The target was the flagellar export chaperone FliS from Planctomycetota.

Target sequence: MDVVSVYQENAVDTQSRGRLIVMLYDGAIKFLRQAQQCITSNDIPGRNRSINKARDIIFELNTSLNMEQGGRIAQNLRSLYNFIWRYLGDANLKNDPRMLDKVIGMLDDLAGAWRKITA

Starting binder sequence: EDEDEDEKEEIEDFLEFLEEVIEAFEEQGSQLDSPLAKAILRVFRRMYEILRDAVDRGEFDSYEDYRELLEEGFEEMLELLFALRALERRQ

Folding the sequences together gives this model.
Amino acid sequence: MDVVSVYQENAVDTQSRGRLIVMLYDGAIKFLRQAQQCITSNDIPGRNRSINKARDIIFELNTSLNMEQGGRIAQNLRSLYNFIWRYLGDANLKNDPRMLDKVIGMLDDLAGAWRKITA
Amino acid sequence: EDEDEDEKEEIEDFLEFLEEVIEAFEEQGSQLDSPLAKAILRVFRRMYEILRDAVDRGEFDSYEDYRELLEEGFEEMLELLFALRALERRQ
């Protein structure tokens, strides 16, 4: 599976697209770790902002999927992103850093796969 | 008994079936040549564990929407499993 067939457009450079996708996953993970620090310091507005930034990245990954040419992989990713997006909302409401750990693990698994594709 | 017991049984049946499908994919794992497909399978396993844990803790009402989201992904996994079996049967 190459990057072009899973995510829509972005010129002809598949490696640039893959690196962008990895950067988005790493960015989401960074915001979730920031949210965990906000929970530890009882900074509720900071937690809200950081989780919502991660949710925005998940939304971008979801809306960029090429559902017509990405096949079953794109459809599976959409289901995973929908789950993660909703679950992060619940994690925000529950103020629960363990729920954030679970999402970080999921995103790290996906980012690892993309790194292999672009290596 | 109560409505809670009926709902818990239905969720338990769904989770048992979901785990069986995931296990079938894990047994077919060498046929998944894509690193991304393998990662997706691992993430479905993690999501299964989230739902299993919630049910074990009595929080299944708060995860009903997650069941619906996973059912959509589950249907796609089944189609992929059938495609893999058709390929093996072809040769």

All structures and outcomes below were computed predictions, not laboratory measurements.

The first design carried V43F. In the binder's second helix, Val43 lay against target Leu80, Met106 and Leu110. The binder bearing V43F was predicted to greatly underperform the starting sequence, the incumbent at that point. It could not be placed reliably on the target, probably because the ring was too large for this hydrophobic site.

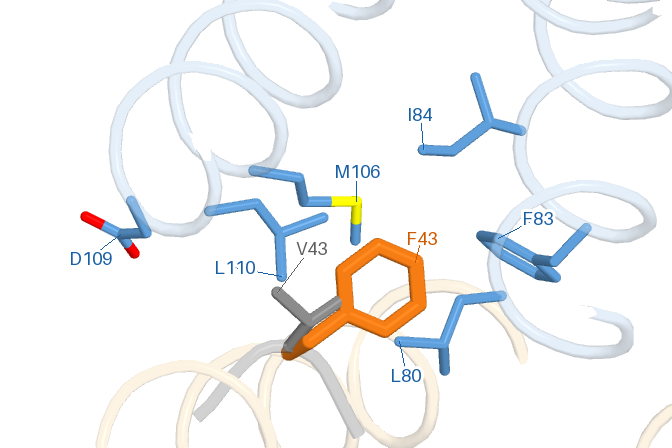
V43F near target Leu80, Met106 and Leu110, with the old side chain gray, the new one orange and target residues blue. Each close-up shows one of several predicted models, with close polar atoms joined by dashes; the text follows the consensus of the predictions, so the two can differ.

I50W replaced binder Ile50, which touched target Phe83, Tyr87, Lys102 and Met106 from farther along that helix. Against the incumbent, I50W lost heavily on predicted binding. No dependable pose emerged, suggesting that tryptophan could not fit where the compact isoleucine had.

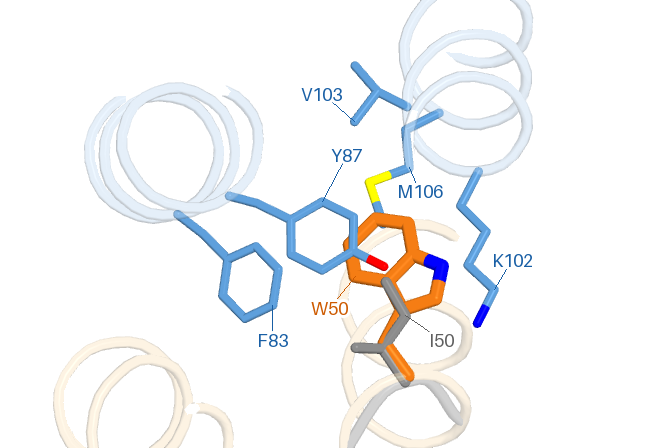
I50W, laid onto the earlier design's pose, with target Phe83, Tyr87, Lys102 and Met106.

Y66N changed the binder's third helix, where Tyr66 rested on target Phe83, Arg86 and Tyr87 and hydrogen-bonded to target Asp90. With Y66N, the modelled association deteriorated. The new contacts were uncertain, but asparagine probably lacked both the surface to cover that patch and the reach for the hydrogen bond.

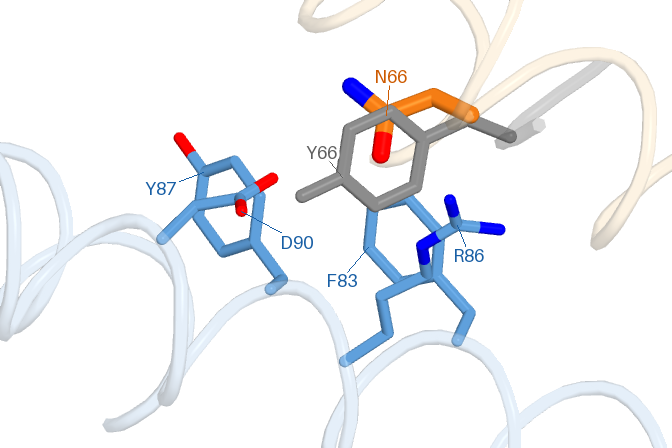
Y66N with target Phe83, Arg86, Tyr87 and Asp90.

L36F altered Leu36 in the binder's second helix, which nestled among target Ile73, Ala113, Trp114 and Ile117. The predicted affinity with L36F trailed far behind the incumbent's. The complex was poorly defined, perhaps because a rigid ring crowded a pocket suited to leucine.

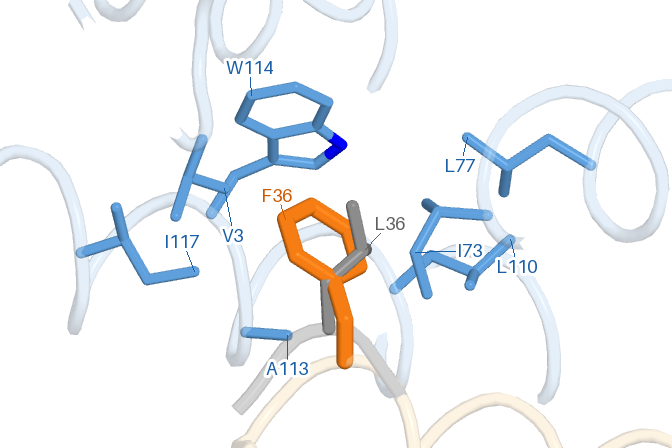
L36F with target Ile73, Ala113, Trp114 and Ile117.

I40L came one turn along, where binder Ile40 contacted target Ile73, Asn76, Leu77 and Leu80. When I40L was introduced into the incumbent, computed binding declined sharply. No trustworthy pose remained. Since leucine matches isoleucine in size and hydrophobic character, the position of the branch probably mattered.

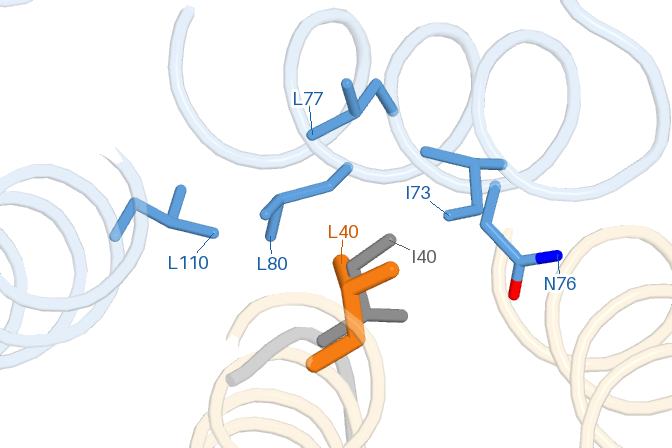
I40L with target Ile73, Asn76, Leu77 and Leu80.

P35E replaced Pro35, which touched target Ala113 and Lys116 from the binder's second helix. The binder bearing P35E underperformed the incumbent in the prediction. Glutamate kept both contacts and added a salt bridge to target Lys116. Elsewhere, binder Leu36 picked up target Met1, while binder Glu79 stopped packing against target Arg72. The added charge pair may not have made up for proline's rigid, nonpolar ring.

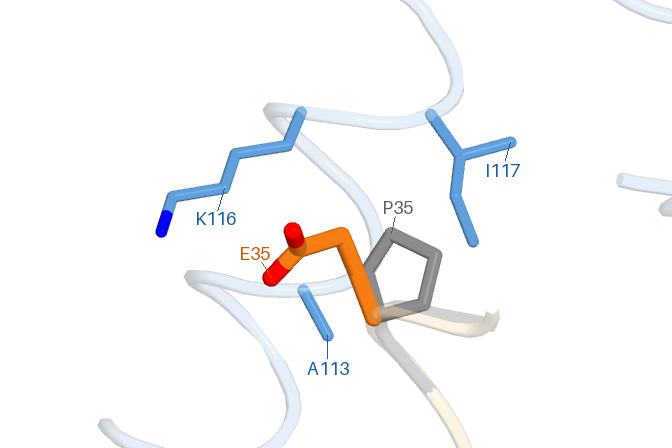
P35E with target Ala113, Lys116 and Ile117.

E72L changed Glu72 in the binder's third helix, which only grazed target Ser79. Against the incumbent, E72L was expected to lose badly on binding. The binder's placement became uncertain, which so faint a contact did not explain. A hydrophobic side chain may have been unsuitable at the interface's edge.

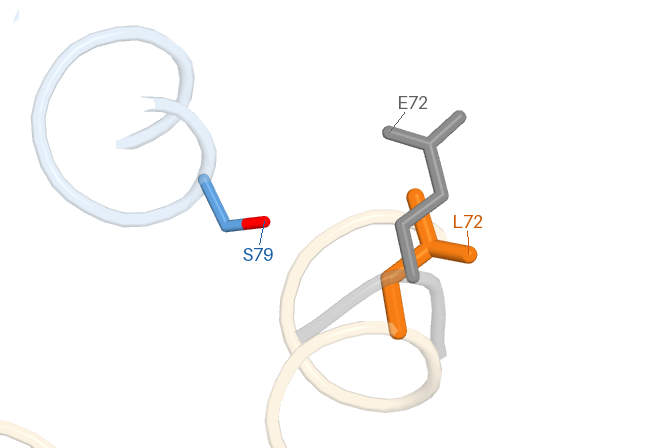
E72L with target Ser79.

E76T shortened binder Glu76, a third-helix residue lying against target Gln75. With E76T, the predicted association deteriorated severely. No reliable contacts could be read. Threonine may have been too short to reach the target, and it also favors helices less than glutamate.

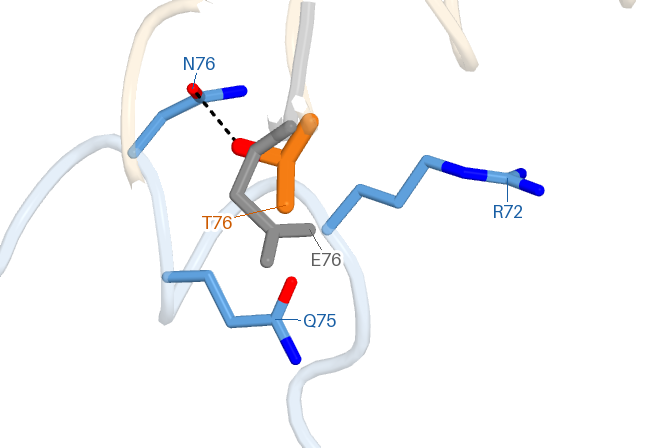
E76T with target Arg72, Gln75 and Asn76.

A83E lay farther along the third helix, where binder Ala83 had no consistent contact with the target. The computed affinity conferred by A83E exceeded that of the incumbent. The new glutamate formed a salt bridge with target Arg72, apparently extending the interface without disturbing its core. A83E was carried forward in the new incumbent.

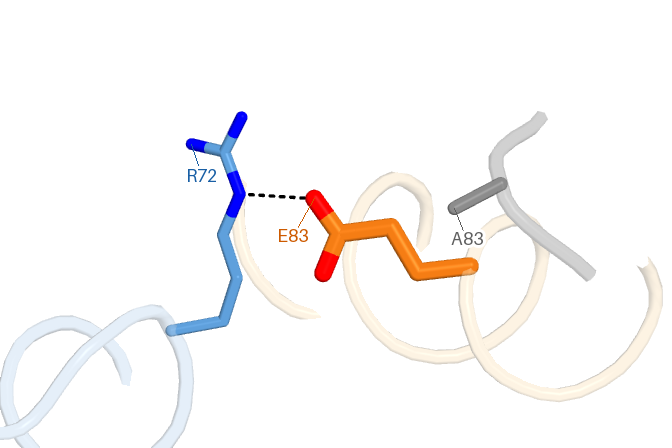
A83E with target Arg72.

E79G removed the side chain of nearby binder Glu79, which both packed and formed a salt bridge with target Arg72. When E79G was introduced, predicted binding declined. Glycine scarcely reached that arginine, and binder Asp65 lost its packing and salt bridge with target Arg86. Lost charge pairing and a more flexible helix were plausible causes.

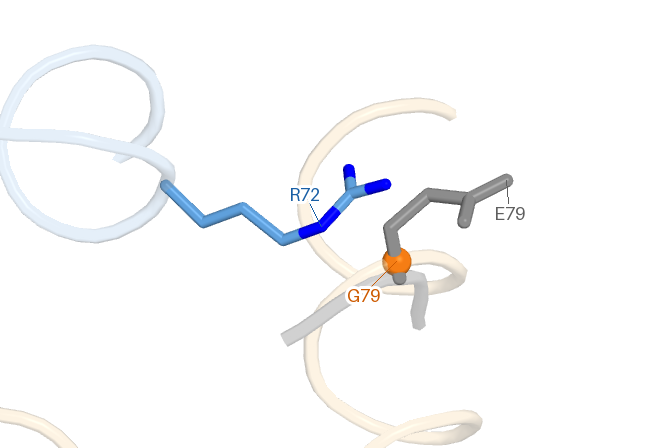
E79G with target Arg72.

L36W returned to binder Leu36, then in contact with target Ile73, Ala113 and Trp114. The binder bearing L36W was predicted to fall far short of the incumbent. As with phenylalanine, no convincing pose was found, again suggesting too little room for an aromatic ring.

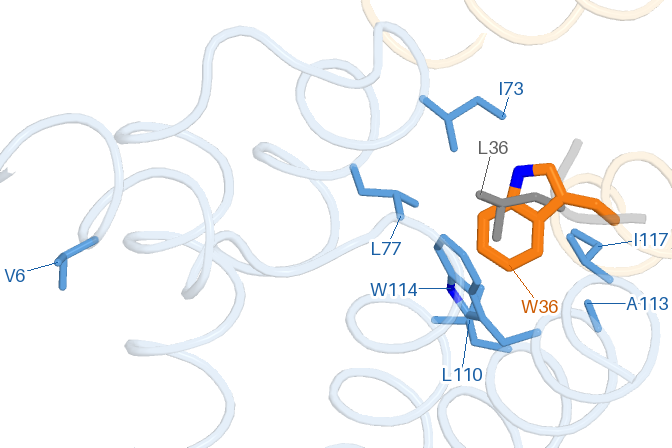
L36W with target Ile73, Ala113, Trp114 and Ile117.

I50Y replaced binder Ile50, which sat against target Phe83, Tyr87 and Lys102. Against the incumbent, I50Y lost by a wide margin on modelled binding. Its position on the target was unresolved. Like tryptophan, tyrosine was probably too bulky, despite the aromatic neighbors.

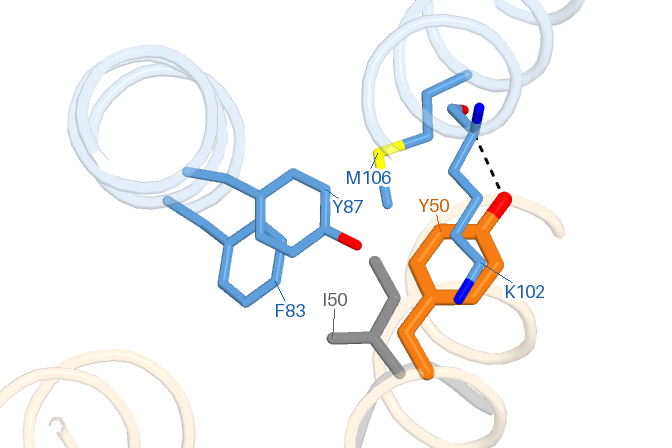
I50Y with target Phe83, Tyr87, Lys102 and Met106.

M47V shortened Met47 in the binder's second helix, which reached target Leu80, Phe83, Ile84 and Met106. With M47V, the computed association weakened. Valine retained only target Phe83 and Met106. Binder Ile50 gained contact with target Met106, while binder Arg42 no longer packed against target Asp109. In this background, the lost packing may have outweighed the gain.

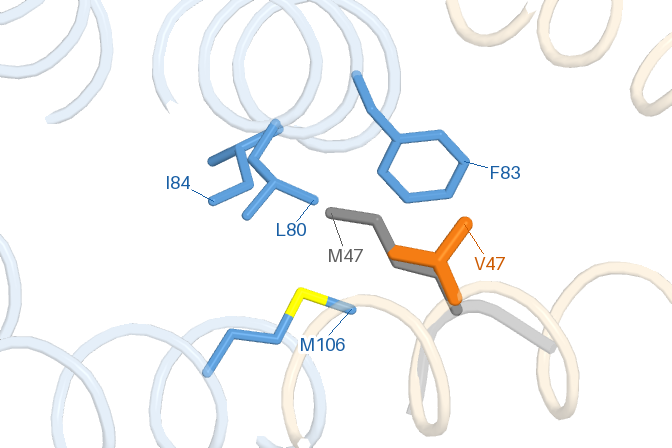
M47V with target Leu80, Phe83, Ile84 and Met106.

E72K reversed the charge of binder Glu72, which lightly brushed target Ser79. The predicted affinity conferred by E72K surpassed the incumbent's. Lysine touched that serine just as faintly, and binder Arg42 lost its packing against target Asp109, so the contacts did not explain the gain. Unlike leucine, lysine kept the position polar, and its charge may have suited the acidic binder helix. The incumbent became E72K/A83E.

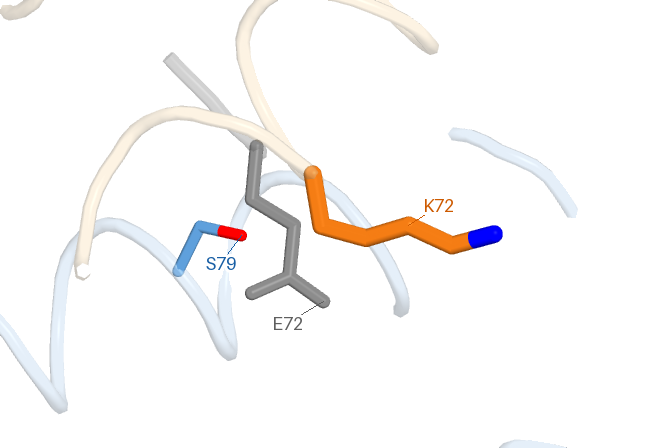
E72K with target Ser79.

V43A trimmed binder Val43, seated among target Leu80, Met106 and Leu110. When V43A was introduced into the incumbent, modelled binding declined steeply. Alanine reached only target Leu80. Binder Ala39 and Tyr66 gained contacts with target Asp109 and Arg86, respectively, but binder Met47 left target Ile84 and binder Gly73 lost its backbone hydrogen bond to target Ser79. Alanine probably underfilled the site that phenylalanine had overfilled.

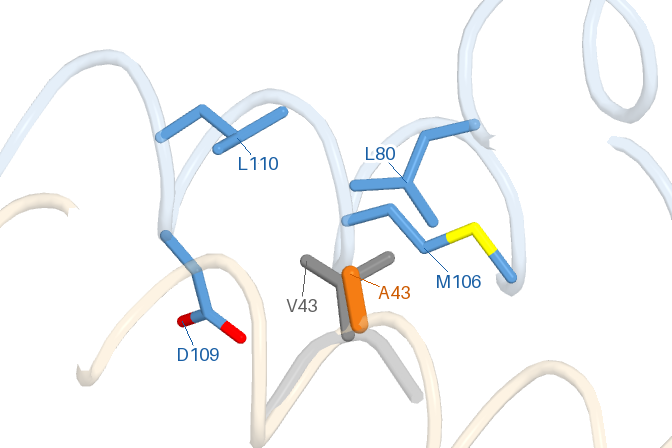
V43A with target Leu80, Met106 and Leu110.

E76L replaced binder Glu76, which by then formed a salt bridge with target Arg72 as well as touching target Gln75. The binder bearing E76L was computed to underperform the incumbent by far. It had no well-defined pose. Both leucine and threonine removed the negative charge, pointing to a need for an acidic residue near that arginine.

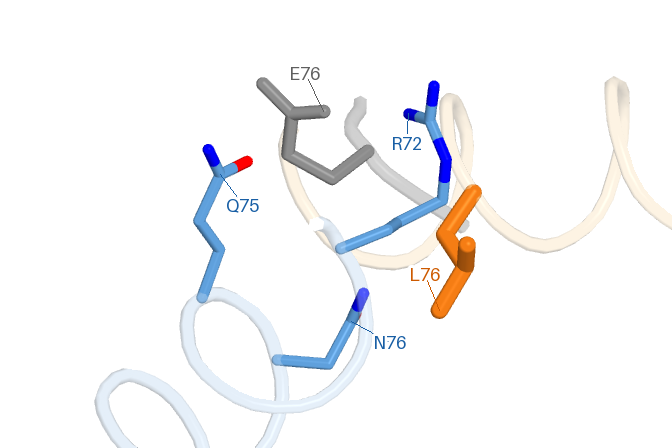
E76L with target Arg72, Gln75 and Asn76.

D53Y changed Asp53 in the binder's second helix, a salt-bridge partner of target Lys102. Against the incumbent, D53Y lost heavily on predicted binding. Tyrosine made no lasting target contact. Binder Tyr66 gained target Arg86, and binder Glu76 and Met77 made backbone hydrogen bonds to target Asn76. However, binder Met47, Leu69 and Gly73 lost their respective interactions with target Ile84, Phe83 and Ser79. Removing the charge pair may have let the binder shift.

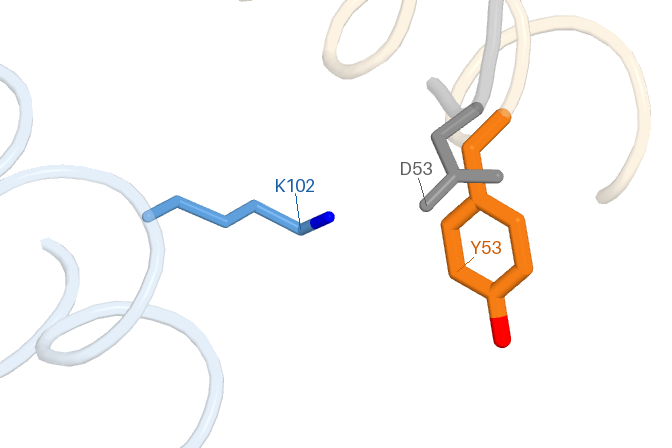
D53Y with target Lys102.

M47V was then tried in the E72K/A83E background, where binder Met47 still touched target Leu80, Phe83, Ile84 and Met106. With M47V, the predicted association improved, and the substitution was kept. Valine again contacted only target Phe83 and Met106. This time, binder Tyr66 settled against target Arg86 and binder Lys72 against target Gln75, although binder Glu79 lost its packing with target Arg72. Only E72K distinguished the two backgrounds, so the smaller residue may have allowed a seating that was useful with lysine present.

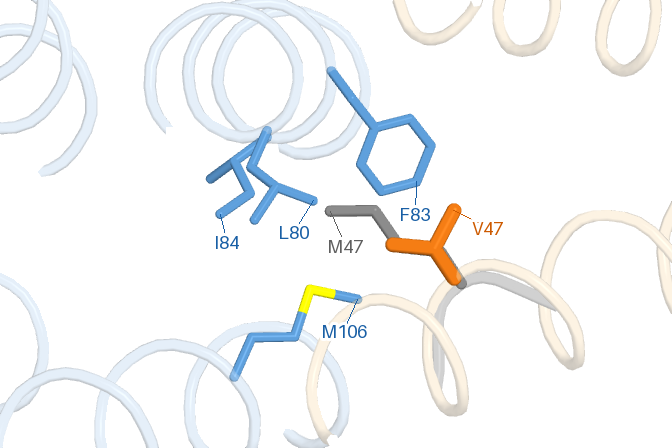
M47V in the E72K/A83E background, with target Leu80, Phe83, Ile84 and Met106.

The best design overall was M47V/E72K/A83E, which had a confidently modelled interface and was predicted to bind far better than the starting binder.

Final sequence: EDEDEDEKEEIEDFLEFLEEVIEAFEEQGSQLDSPLAKAILRVFRRVYEILRDAVDRGEFDSYEDYRELLEKGFEEMLELLFELRALERRQ

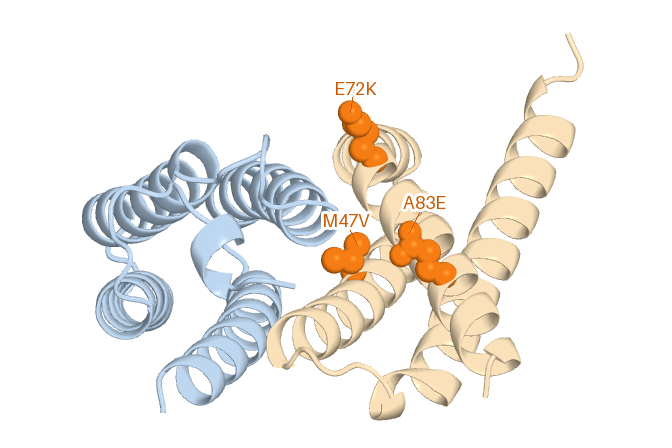
The whole final complex, with the target pale blue, the binder pale orange and the side chains that differ from the start as orange spheres.

The predictions favored closely fitted aliphatic residues along the binder's second helix. Leu36, Ile40, Val43 and Ile50 covered a hydrophobic target surface including Ile73, Leu80, Phe83, Met106 and Leu110. Binder Pro35 was preferred to glutamate, and binder Tyr66 supplied aromatic packing and a hydrogen bond to target Asp90. The changes to avoid in this core were aromatic rings at binder positions 36, 43 and 50, leucine at 40, alanine at 43 and asparagine at 66.

Around the core, the predictions favored acidic binder residues facing basic target ones: Asp53 opposite target Lys102, and Glu76, Glu79 and Glu83 near target Arg72. Replacing the acids at 53, 76 or 79 with neutral residues cost predicted binding. Binder position 72 did best with lysine and poorly with leucine, and valine at 47 was favored over methionine only once that lysine was in place.